Recognition of a metal-dependent transcriptional regulator by a nanobody

The target was a metal-dependent transcriptional regulator from the Terrabacteria group, or possibly one domain of it. The site lay mainly on helices, where charged side chains were interspersed with nonpolar ones.

Target sequence: MSKKIYESGEMYLETILRLKETQETVRFVDIVKETKKAKSTVSQALTELKTKSFLKEGPNGELLLTKKGRKVAEDIYEKHCILTEFFIKLGVDPRIAEEDSCKFEHDISEETFQAIKKALEKGEPL

Starting binder, a 114-residue nanobody: QVQLVESGGGLVQAEGSLRLSCLVSGDYGGLNVMGWYRQAPGKQREFVARIITTTDANYADSVRGRFTISKDNSKKTLYLQMGSLQPEDTAVYYCRLFNGGIYWGQGTQVTVSS

Backbone model:
């Protein structure tokens, strides 16, 4: 059985990571609020992530990323942020840039991503 | 309204060290990529380092191994520990926050004498 997850699972892991950057504890209700998905949809997704060892539940219902889950979340979050900045530097409206980043962050090849990241670090306009 | 205030710049001898701080105030929730940029006289502002999470940071080649970026989320403070400083590190250092928008501090001068 594959332990890989789909794009929607990556979204939930990223959401947990992002919320942990600004709050001490992340619980089921925080995920429902942030994603605006139905409670049943969120519950099913989080259960699957726990079953596949990307996520675990700690004291008082706290959602905790495993090492595997955190790696996936960090990879997606970095791509989201870097791609959004890149699109803005190309002249794309910030709201559209973030929306388009969400479309690309799960599928962009590592080679292309690293090239974009290098371009931003050198401060070269496109 | 987000505001960034740098501190810790100054005059230092070559091979010396400095620690820059950037205090973030205001409500900036959500995505937060913080970093340091620098601008020497007559040059473009250039990337120095960014931190995405407390364990995920990137560095420009020219500073890798000498500078360390870190952040303390509870104090809303970004740090840049600069070691083995050389005259070519002389610049105004800017704190930057990316959170859907781009926010800059006013900068702090670092001067490295030979």
């Amino acid at each position: 059985m594959s332990k890989k997850i789909y794009e929607s699972g990556e979204m939930y892991l990223e959401t947990i990571l992002r919320l942990k950057e600004t709050q001490e504890t992340v619980r089921f209700v925080d995920i429902v609020k942030e994603t605006k998905k139905a409670k049943s949809t969120v519950s099913q997704a989080l259960t699957e992530l726990k079953t596949k060892s990307f996520l675990k539940e700690g004291p008082n219902g706290e959602l905790l990323l495993t090492k595997k889950g955190r790696k996936v979340a960090e990879d997606i979050y970095e791509k989201h942020c870097i791609l959004t900045e890149f699109f803005i530097k190309l002249g794309v409206d910030p709201r559209i840039a973030e929306e388009d980043s969400c479309k690309f962050e799960h599928d962009i090849s590592e080679e292309t991503f690293q090239a974009i990241k290098k371009a931003l670090e050198k401060g070269e306009p496109l | 309204q987000v505001q960034l205030v740098e501190s810790g710049g100054g005059l230092v001898q070559a091979e010396g060290s400095l620690r820059l701080s950037c205090l973030v105030s205001g409500d900036y929730g959500g995505l937060n990529v913080m970093g340091w940029y620098r601008q020497a006289p007559g040059k473009q502002r250039e990337f120095v380092a960014r931190i995405i999470t407390t364990t995920d940071a990137n560095y420009a080649d020219s500073v890798r191994g000498r500078f360390t970026i870190s952040k303390d989320n509870s104090k809303k403070t970004l740090y840049l520990q600069m070691g083995s400083l050389q005259p070519e590190d002389t610049a105004v250092y800017y704190c930057r926050l990316f959170n859907g928008g781009i926010y800059w501090g006013q900068g702090t001068q670092v001067t490295v004498s030979s």

All structures and outcomes here were computed, not measured in a laboratory. Numbering is sequential along each chain and follows no antibody scheme.

At the start, binder Leu31, Val33, Ile52, Thr53 and Phe98 rested along the target's helical stretch from Tyr77 to Ile88. Binder Arg50, Lys71 and Arg96 formed salt bridges with target Glu121, Glu21 and Glu85, respectively. Each mutant was made from and compared with the working design, the best so far, and its mutations were kept only if it did better.

1. Mutant p.Ile52Phe with p.Thr53Val. Predicted outcome: a large loss of affinity. Both original CDR2 residues had touched target Tyr77, and Ile52 also met target Glu78. The mutant could not be placed reliably, so crowding by the larger ring was only a possible cause.

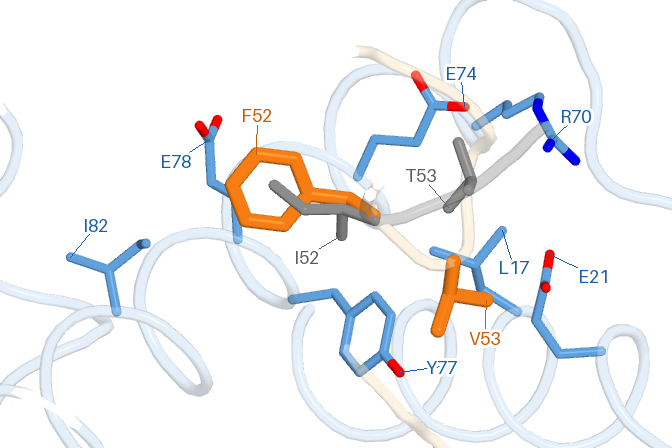
Mutations p.Ile52Phe and p.Thr53Val overlaid on the earlier pose, with old side chains gray, new ones orange, and target residues including Tyr77 and Glu78 blue. Throughout, dashed lines are the polar contacts of just the one model drawn; the description keeps to bonds found in a majority of the models.

2. Under p.Thr55Trp and p.Phe98Leu, the modelled interface became much weaker. Binder Thr55 had hydrogen-bonded to target Glu74, while binder Phe98 covered target Cys81, Thr84, Glu85 and Ile88. No dependable pose emerged, but tryptophan lacks the hydroxyl and leucine offers less surface than a phenyl ring.

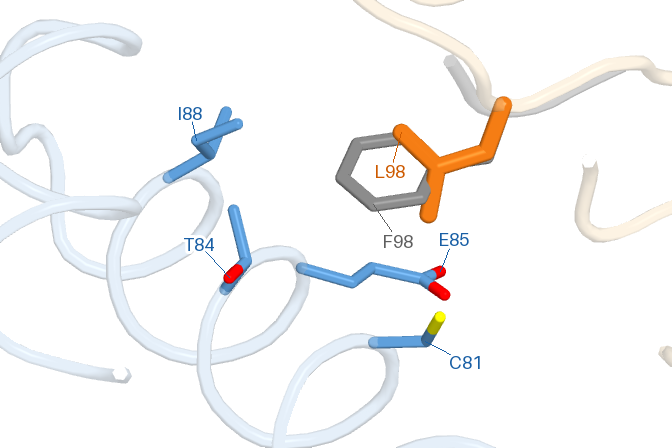
Mutation p.Phe98Leu overlaid on the earlier pose, beside target Cys81, Thr84, Glu85 and Ile88.

3. The pair p.Gly29Arg and p.Asn58Ser was predicted to be unfavorable. The glycine had only grazed target Thr22, and the asparagine target Glu78, Lys117 and Glu121. These faint contacts did not explain the loss, and the new pose was uncertain.

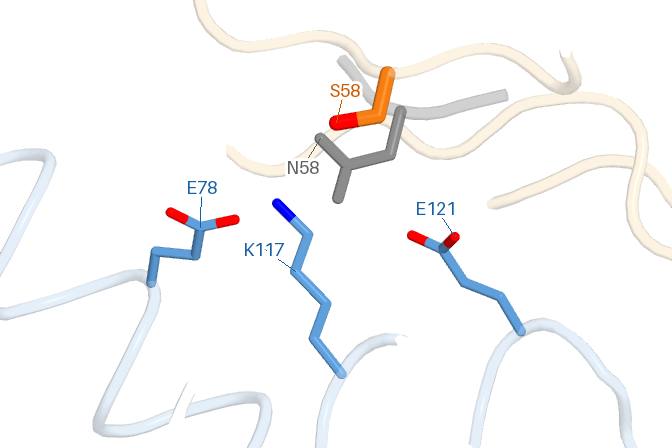
Mutation p.Asn58Ser near target Glu78, Lys117 and Glu121.

4. Together, p.Gly30Asn, p.Arg50Ser and p.Arg96Ile appeared highly detrimental to predicted binding. The glycine had scarcely reached target Thr22, whereas the arginines had paired with target Glu121 and Glu85. Losing their charges was a plausible cause, although no reliable pose confirmed it.

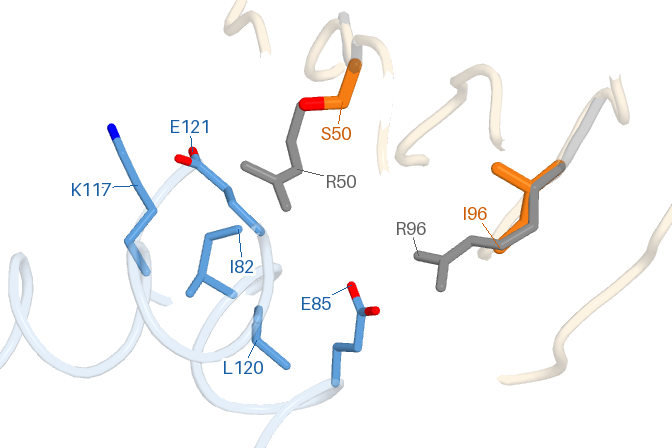
Mutations p.Arg50Ser and p.Arg96Ile overlaid on the earlier pose, with target Ile82, Glu85 and Glu121.

5. Mutant p.Gly29Asn with p.Ile52Ser. Predicted outcome: a large loss of affinity. The binder's placement was unresolved. Small, polar serine may have failed to replace isoleucine against target Tyr77 and Glu78, or CDR1 may have needed its flexible glycine.

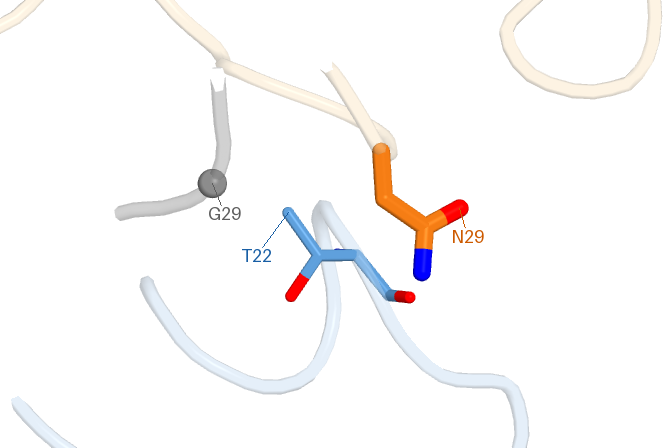
Mutation p.Gly29Asn overlaid on the earlier pose, near target Thr22.

6. Under p.Gly30Asp, p.Val33His and p.Arg50Leu, the computed interface weakened greatly. The valine had sat against target Cys81, and the arginine against target Ile82 while pairing with Glu121. Added bulk and a more negative binder could both have hurt, but the pose was too uncertain to tell.

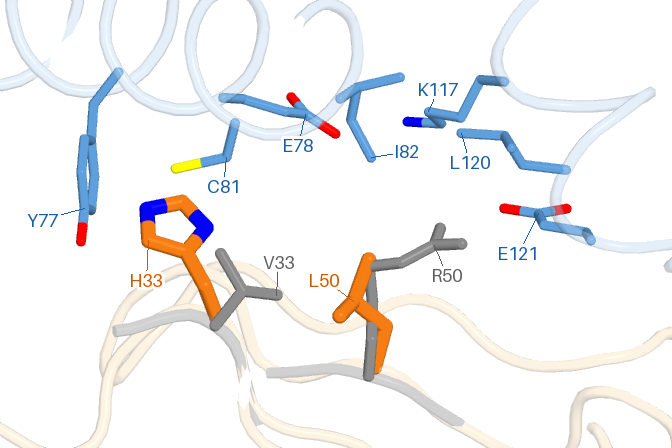
Mutations p.Val33His and p.Arg50Leu overlaid on the earlier pose, with target Cys81, Ile82 and Glu121.

7. The pair p.Asn32Ser and p.Thr55Ser was predicted to be unfavorable. The asparagine had brushed target Tyr77, and the threonine had bonded to target Glu74. Serine retains a hydroxyl, so threonine's methyl group may have mattered, though no trustworthy pose was available.

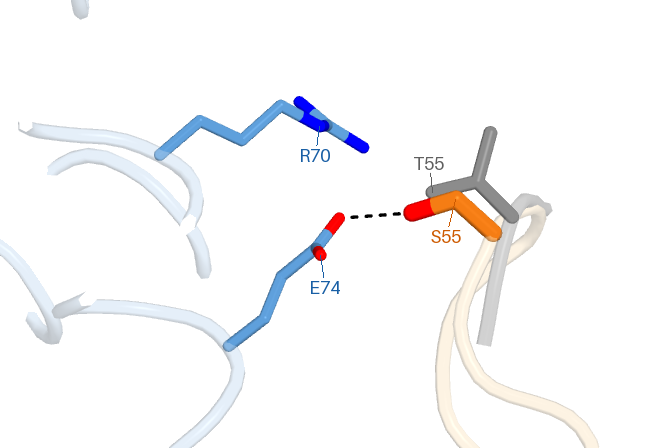
Mutation p.Thr55Ser beside target Arg70 and Glu74.

8. Together, p.Asp56Lys and p.Ile102Val appeared highly beneficial to predicted binding. Binder Asp56 had faced the like charge of target Glu78. Lysine instead formed salt bridges with target Asp75 and Glu78 and lay against Glu74, despite the nearby target Lys71. Binder Asn58 gained a hydrogen bond to target Glu78, and binder Thr53 reached target Leu17 and Glu21. Binder position 102 made no lasting contact, so charge reversal was the likelier cause, though it was not tested alone. Both mutations entered the working design.

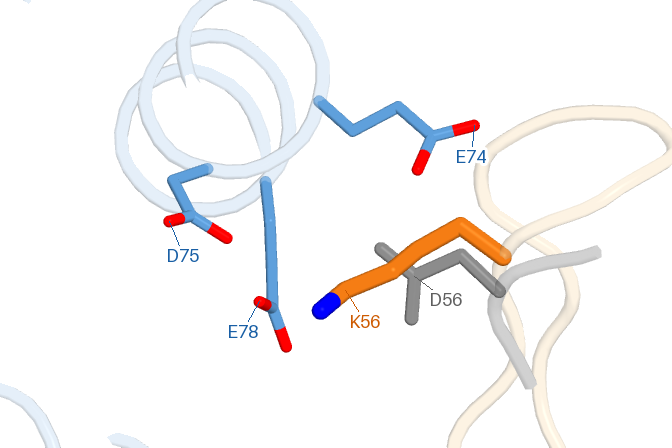
Mutation p.Asp56Lys with target Glu74, Asp75 and Glu78.

9. Mutant p.Ile52Leu with p.Thr55Gly. Predicted outcome: a large loss of affinity. Leucine's different branching may have fitted target Tyr77 and Glu78 poorly, and glycine had no side chain to offer target Glu74. The pose remained unsettled.

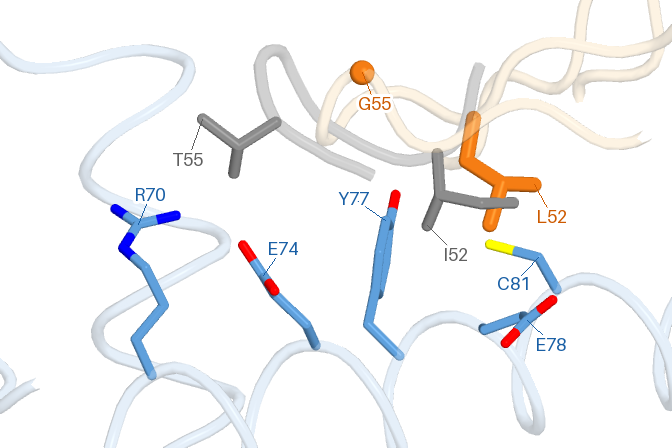
Mutations p.Ile52Leu and p.Thr55Gly near target Glu74, Tyr77 and Glu78.

10. Under p.Leu31Ile, p.Asn58Asp and p.Phe98Gln, the modelled interface became much weaker. Binder residue 31 kept target Tyr77 but traded Cys81 and Thr84 for Arg18, His80 and Glu98. The aspartate paired with target Lys117 but approached the like charges of Glu78 and Glu121, and the glutamine lost the ring's packing against target Glu85. New polar links to that glutamate from binder Tyr37 and Arg50 evidently did not compensate.

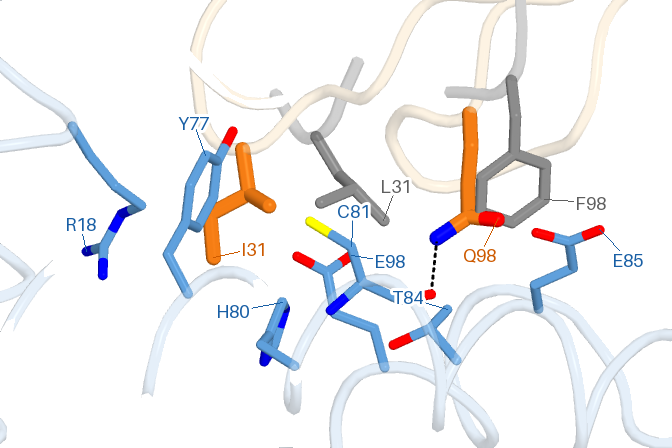
Mutations p.Leu31Ile and p.Phe98Gln among target Arg18, Tyr77, His80, Thr84 and Glu85.

11. The combination p.Ile52Ser, p.Asn58Phe and p.Arg96Glu was predicted to be strongly unfavorable. It replaced side chains that had rested on target Tyr77, hydrogen-bonded to Glu78 and paired with Glu85, respectively. Without a credible pose, repulsion between the new glutamate and target Glu85 remained a conjecture.

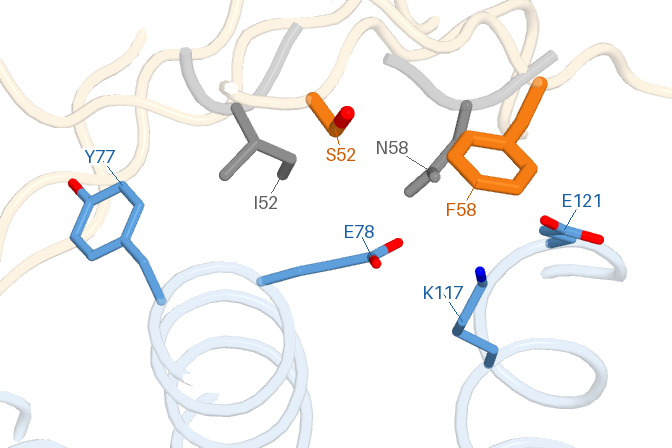
Mutations p.Asn58Phe and p.Ile52Ser with target Tyr77, Glu78, Lys117 and Glu121.

12. Together, p.Thr53Val and p.Phe98Ser appeared highly detrimental to predicted binding. Valine preserved the packing against target Leu17, Glu21 and Tyr77 but, lacking a hydroxyl, lost the hydrogen bond to Glu74. Serine gave up target Thr84 and Ile88 and hardly reached Glu85, while binder Leu31 left target Cys81 and Thr84. Either mutation could have been responsible.

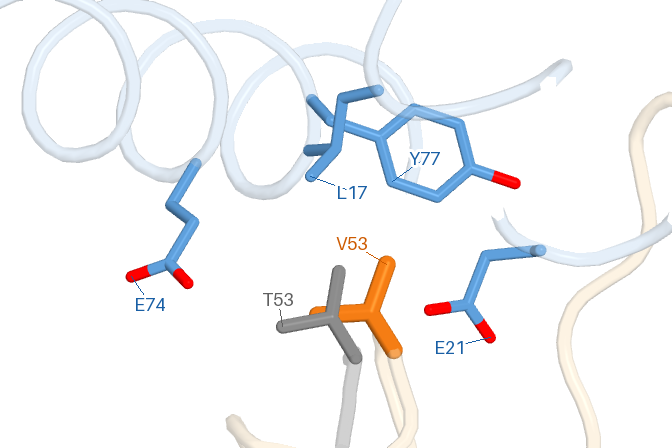
Mutation p.Thr53Val beside target Leu17, Glu21, Glu74 and Tyr77.

13. Mutant p.Leu31Thr with p.Val33Arg and p.Phe98Lys. Predicted outcome: a large loss of affinity. Arginine added a salt bridge to target Glu98, but threonine held no steady contact and lysine only skimmed target Glu85 and Ile88. Binder Lys71 also lost its bridge to target Glu21. Extra positive charge seemed a poor substitute for nonpolar packing.

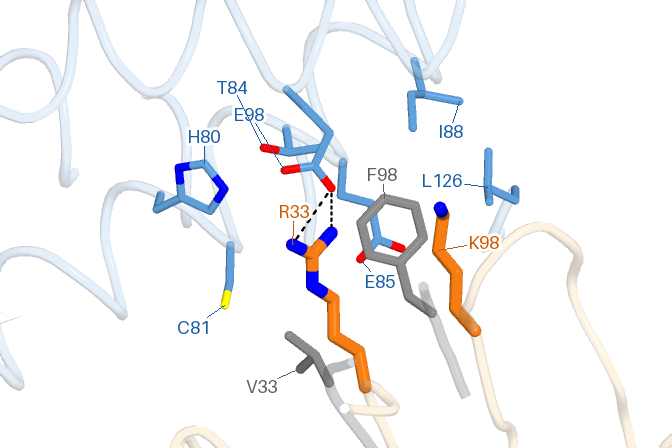
Mutations p.Phe98Lys and p.Val33Arg with target Cys81, Glu85, Ile88 and Glu98.

14. Under p.Ala57Ile, p.Asn58Ser and p.Asn99Asp, the computed interface became stronger. Binder positions 57 and 99 had no stable contact before or after, and serine gave up the hydrogen bond to target Glu78. Binder Ile52 gained target Cys81 and Ile82, although binder Leu31 lost target Cys81 and Thr84. The benefit may have been indirect, since the mutated residues' own contacts did not explain it. All three mutations joined the working design.

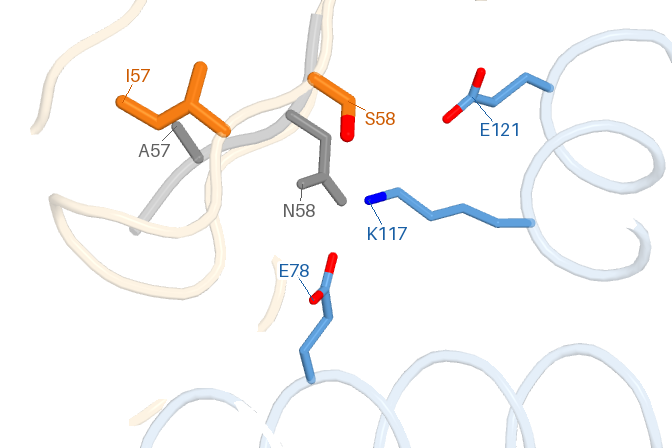
Mutations p.Asn58Ser and p.Ala57Ile near target Glu78, Lys117 and Glu121.

15. The combination p.Arg50Pro, p.Thr53Asn and p.Val102Ala was predicted to be strongly unfavorable. The original residues had engaged target Glu121, Glu74 and Leu126, respectively. Proline removed a charge and may have distorted the backbone, but the mutant could not be positioned with confidence.

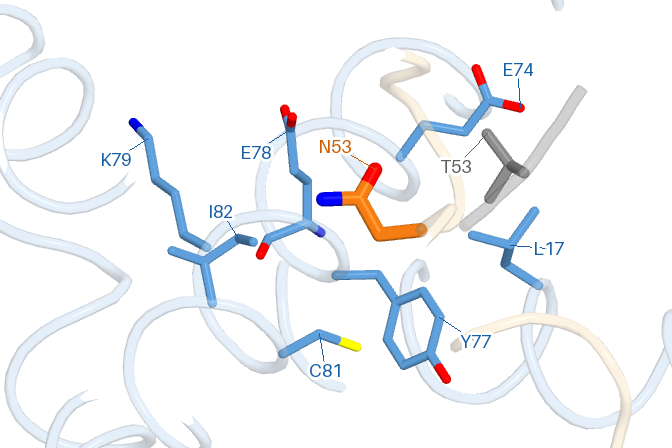
Mutation p.Thr53Asn overlaid on the earlier pose, near target Leu17, Glu74 and Tyr77.

16. Together, p.Asn32Ser and p.Met34Leu appeared beneficial to predicted binding. Binder residue 32 went from a glancing contact to a backbone hydrogen bond with target Tyr77, and binder Leu31 regained target Thr84. The new leucine, like the methionine, had no steady target contact but may have helped to position CDR1. Both mutations were kept.

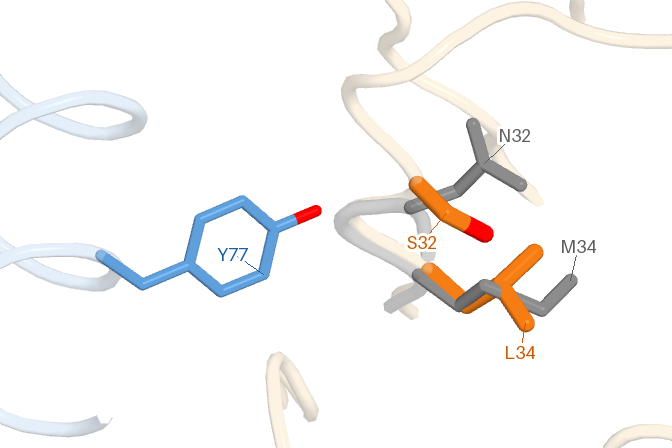
Mutations p.Asn32Ser and p.Met34Leu with target Tyr77.

17. Mutant p.Gly30Leu with p.Lys56Ser and p.Val102Thr. Predicted outcome: a loss of affinity. Serine forfeited the salt bridges to target Asp75 and Glu78, a likely cost. The backbone hydrogen bond of binder residue 30 moved from target Tyr77 to Glu21, and binder Leu31 replaced Ser32 in bonding to that tyrosine. Threonine still touched target Leu126.

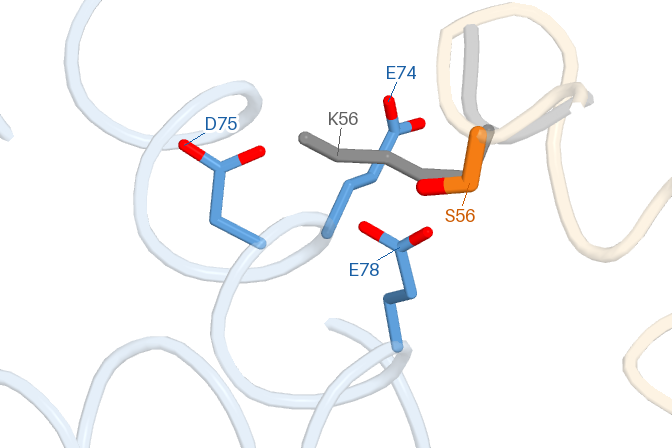
Mutation p.Lys56Ser beside target Glu74, Asp75 and Glu78.

The best design overall was mutant 16, carrying p.Asn32Ser, p.Met34Leu, p.Asp56Lys, p.Ala57Ile, p.Asn58Ser, p.Asn99Asp and p.Ile102Val. Its interface was modelled with confidence and predicted to be far better than the starting one.

Final sequence: QVQLVESGGGLVQAEGSLRLSCLVSGDYGGLSVLGWYRQAPGKQREFVARIITTTKISYADSVRGRFTISKDNSKKTLYLQMGSLQPEDTAVYYCRLFDGGVYWGQGTQVTVSS

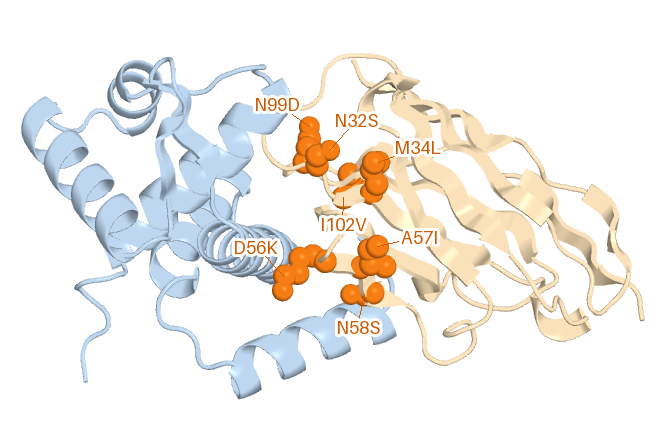
The final complex, with the target pale blue, the binder pale orange and the side chains changed from the start as orange spheres.

The predictions favored positive side chains placed opposite the target's acids: binder Lys56 at target Asp75 and Glu78, binder Arg50 at target Glu121, and binder Arg96 at target Glu85. Along target Tyr77 to Ile88, they favored aliphatic Leu31, Val33 and Ile52 and aromatic Phe98 on the binder. Binder Thr53 and Thr55 supplied hydrogen bonds to target Glu74, and the small Gly30 and Ser32 made backbone bonds with target Tyr77. Serine at binder positions 32 and 58 occurred in both better and worse mutants, so its own value remained uncertain.

The predictions disfavored mutants that put an acid near target Glu78 or Glu85, removed the paired positive charges, enlarged binder Val33, or replaced binder Ile52, Thr53, Thr55 or Phe98. Because mutations always came in groups, each of these preferences is an inference from combinations.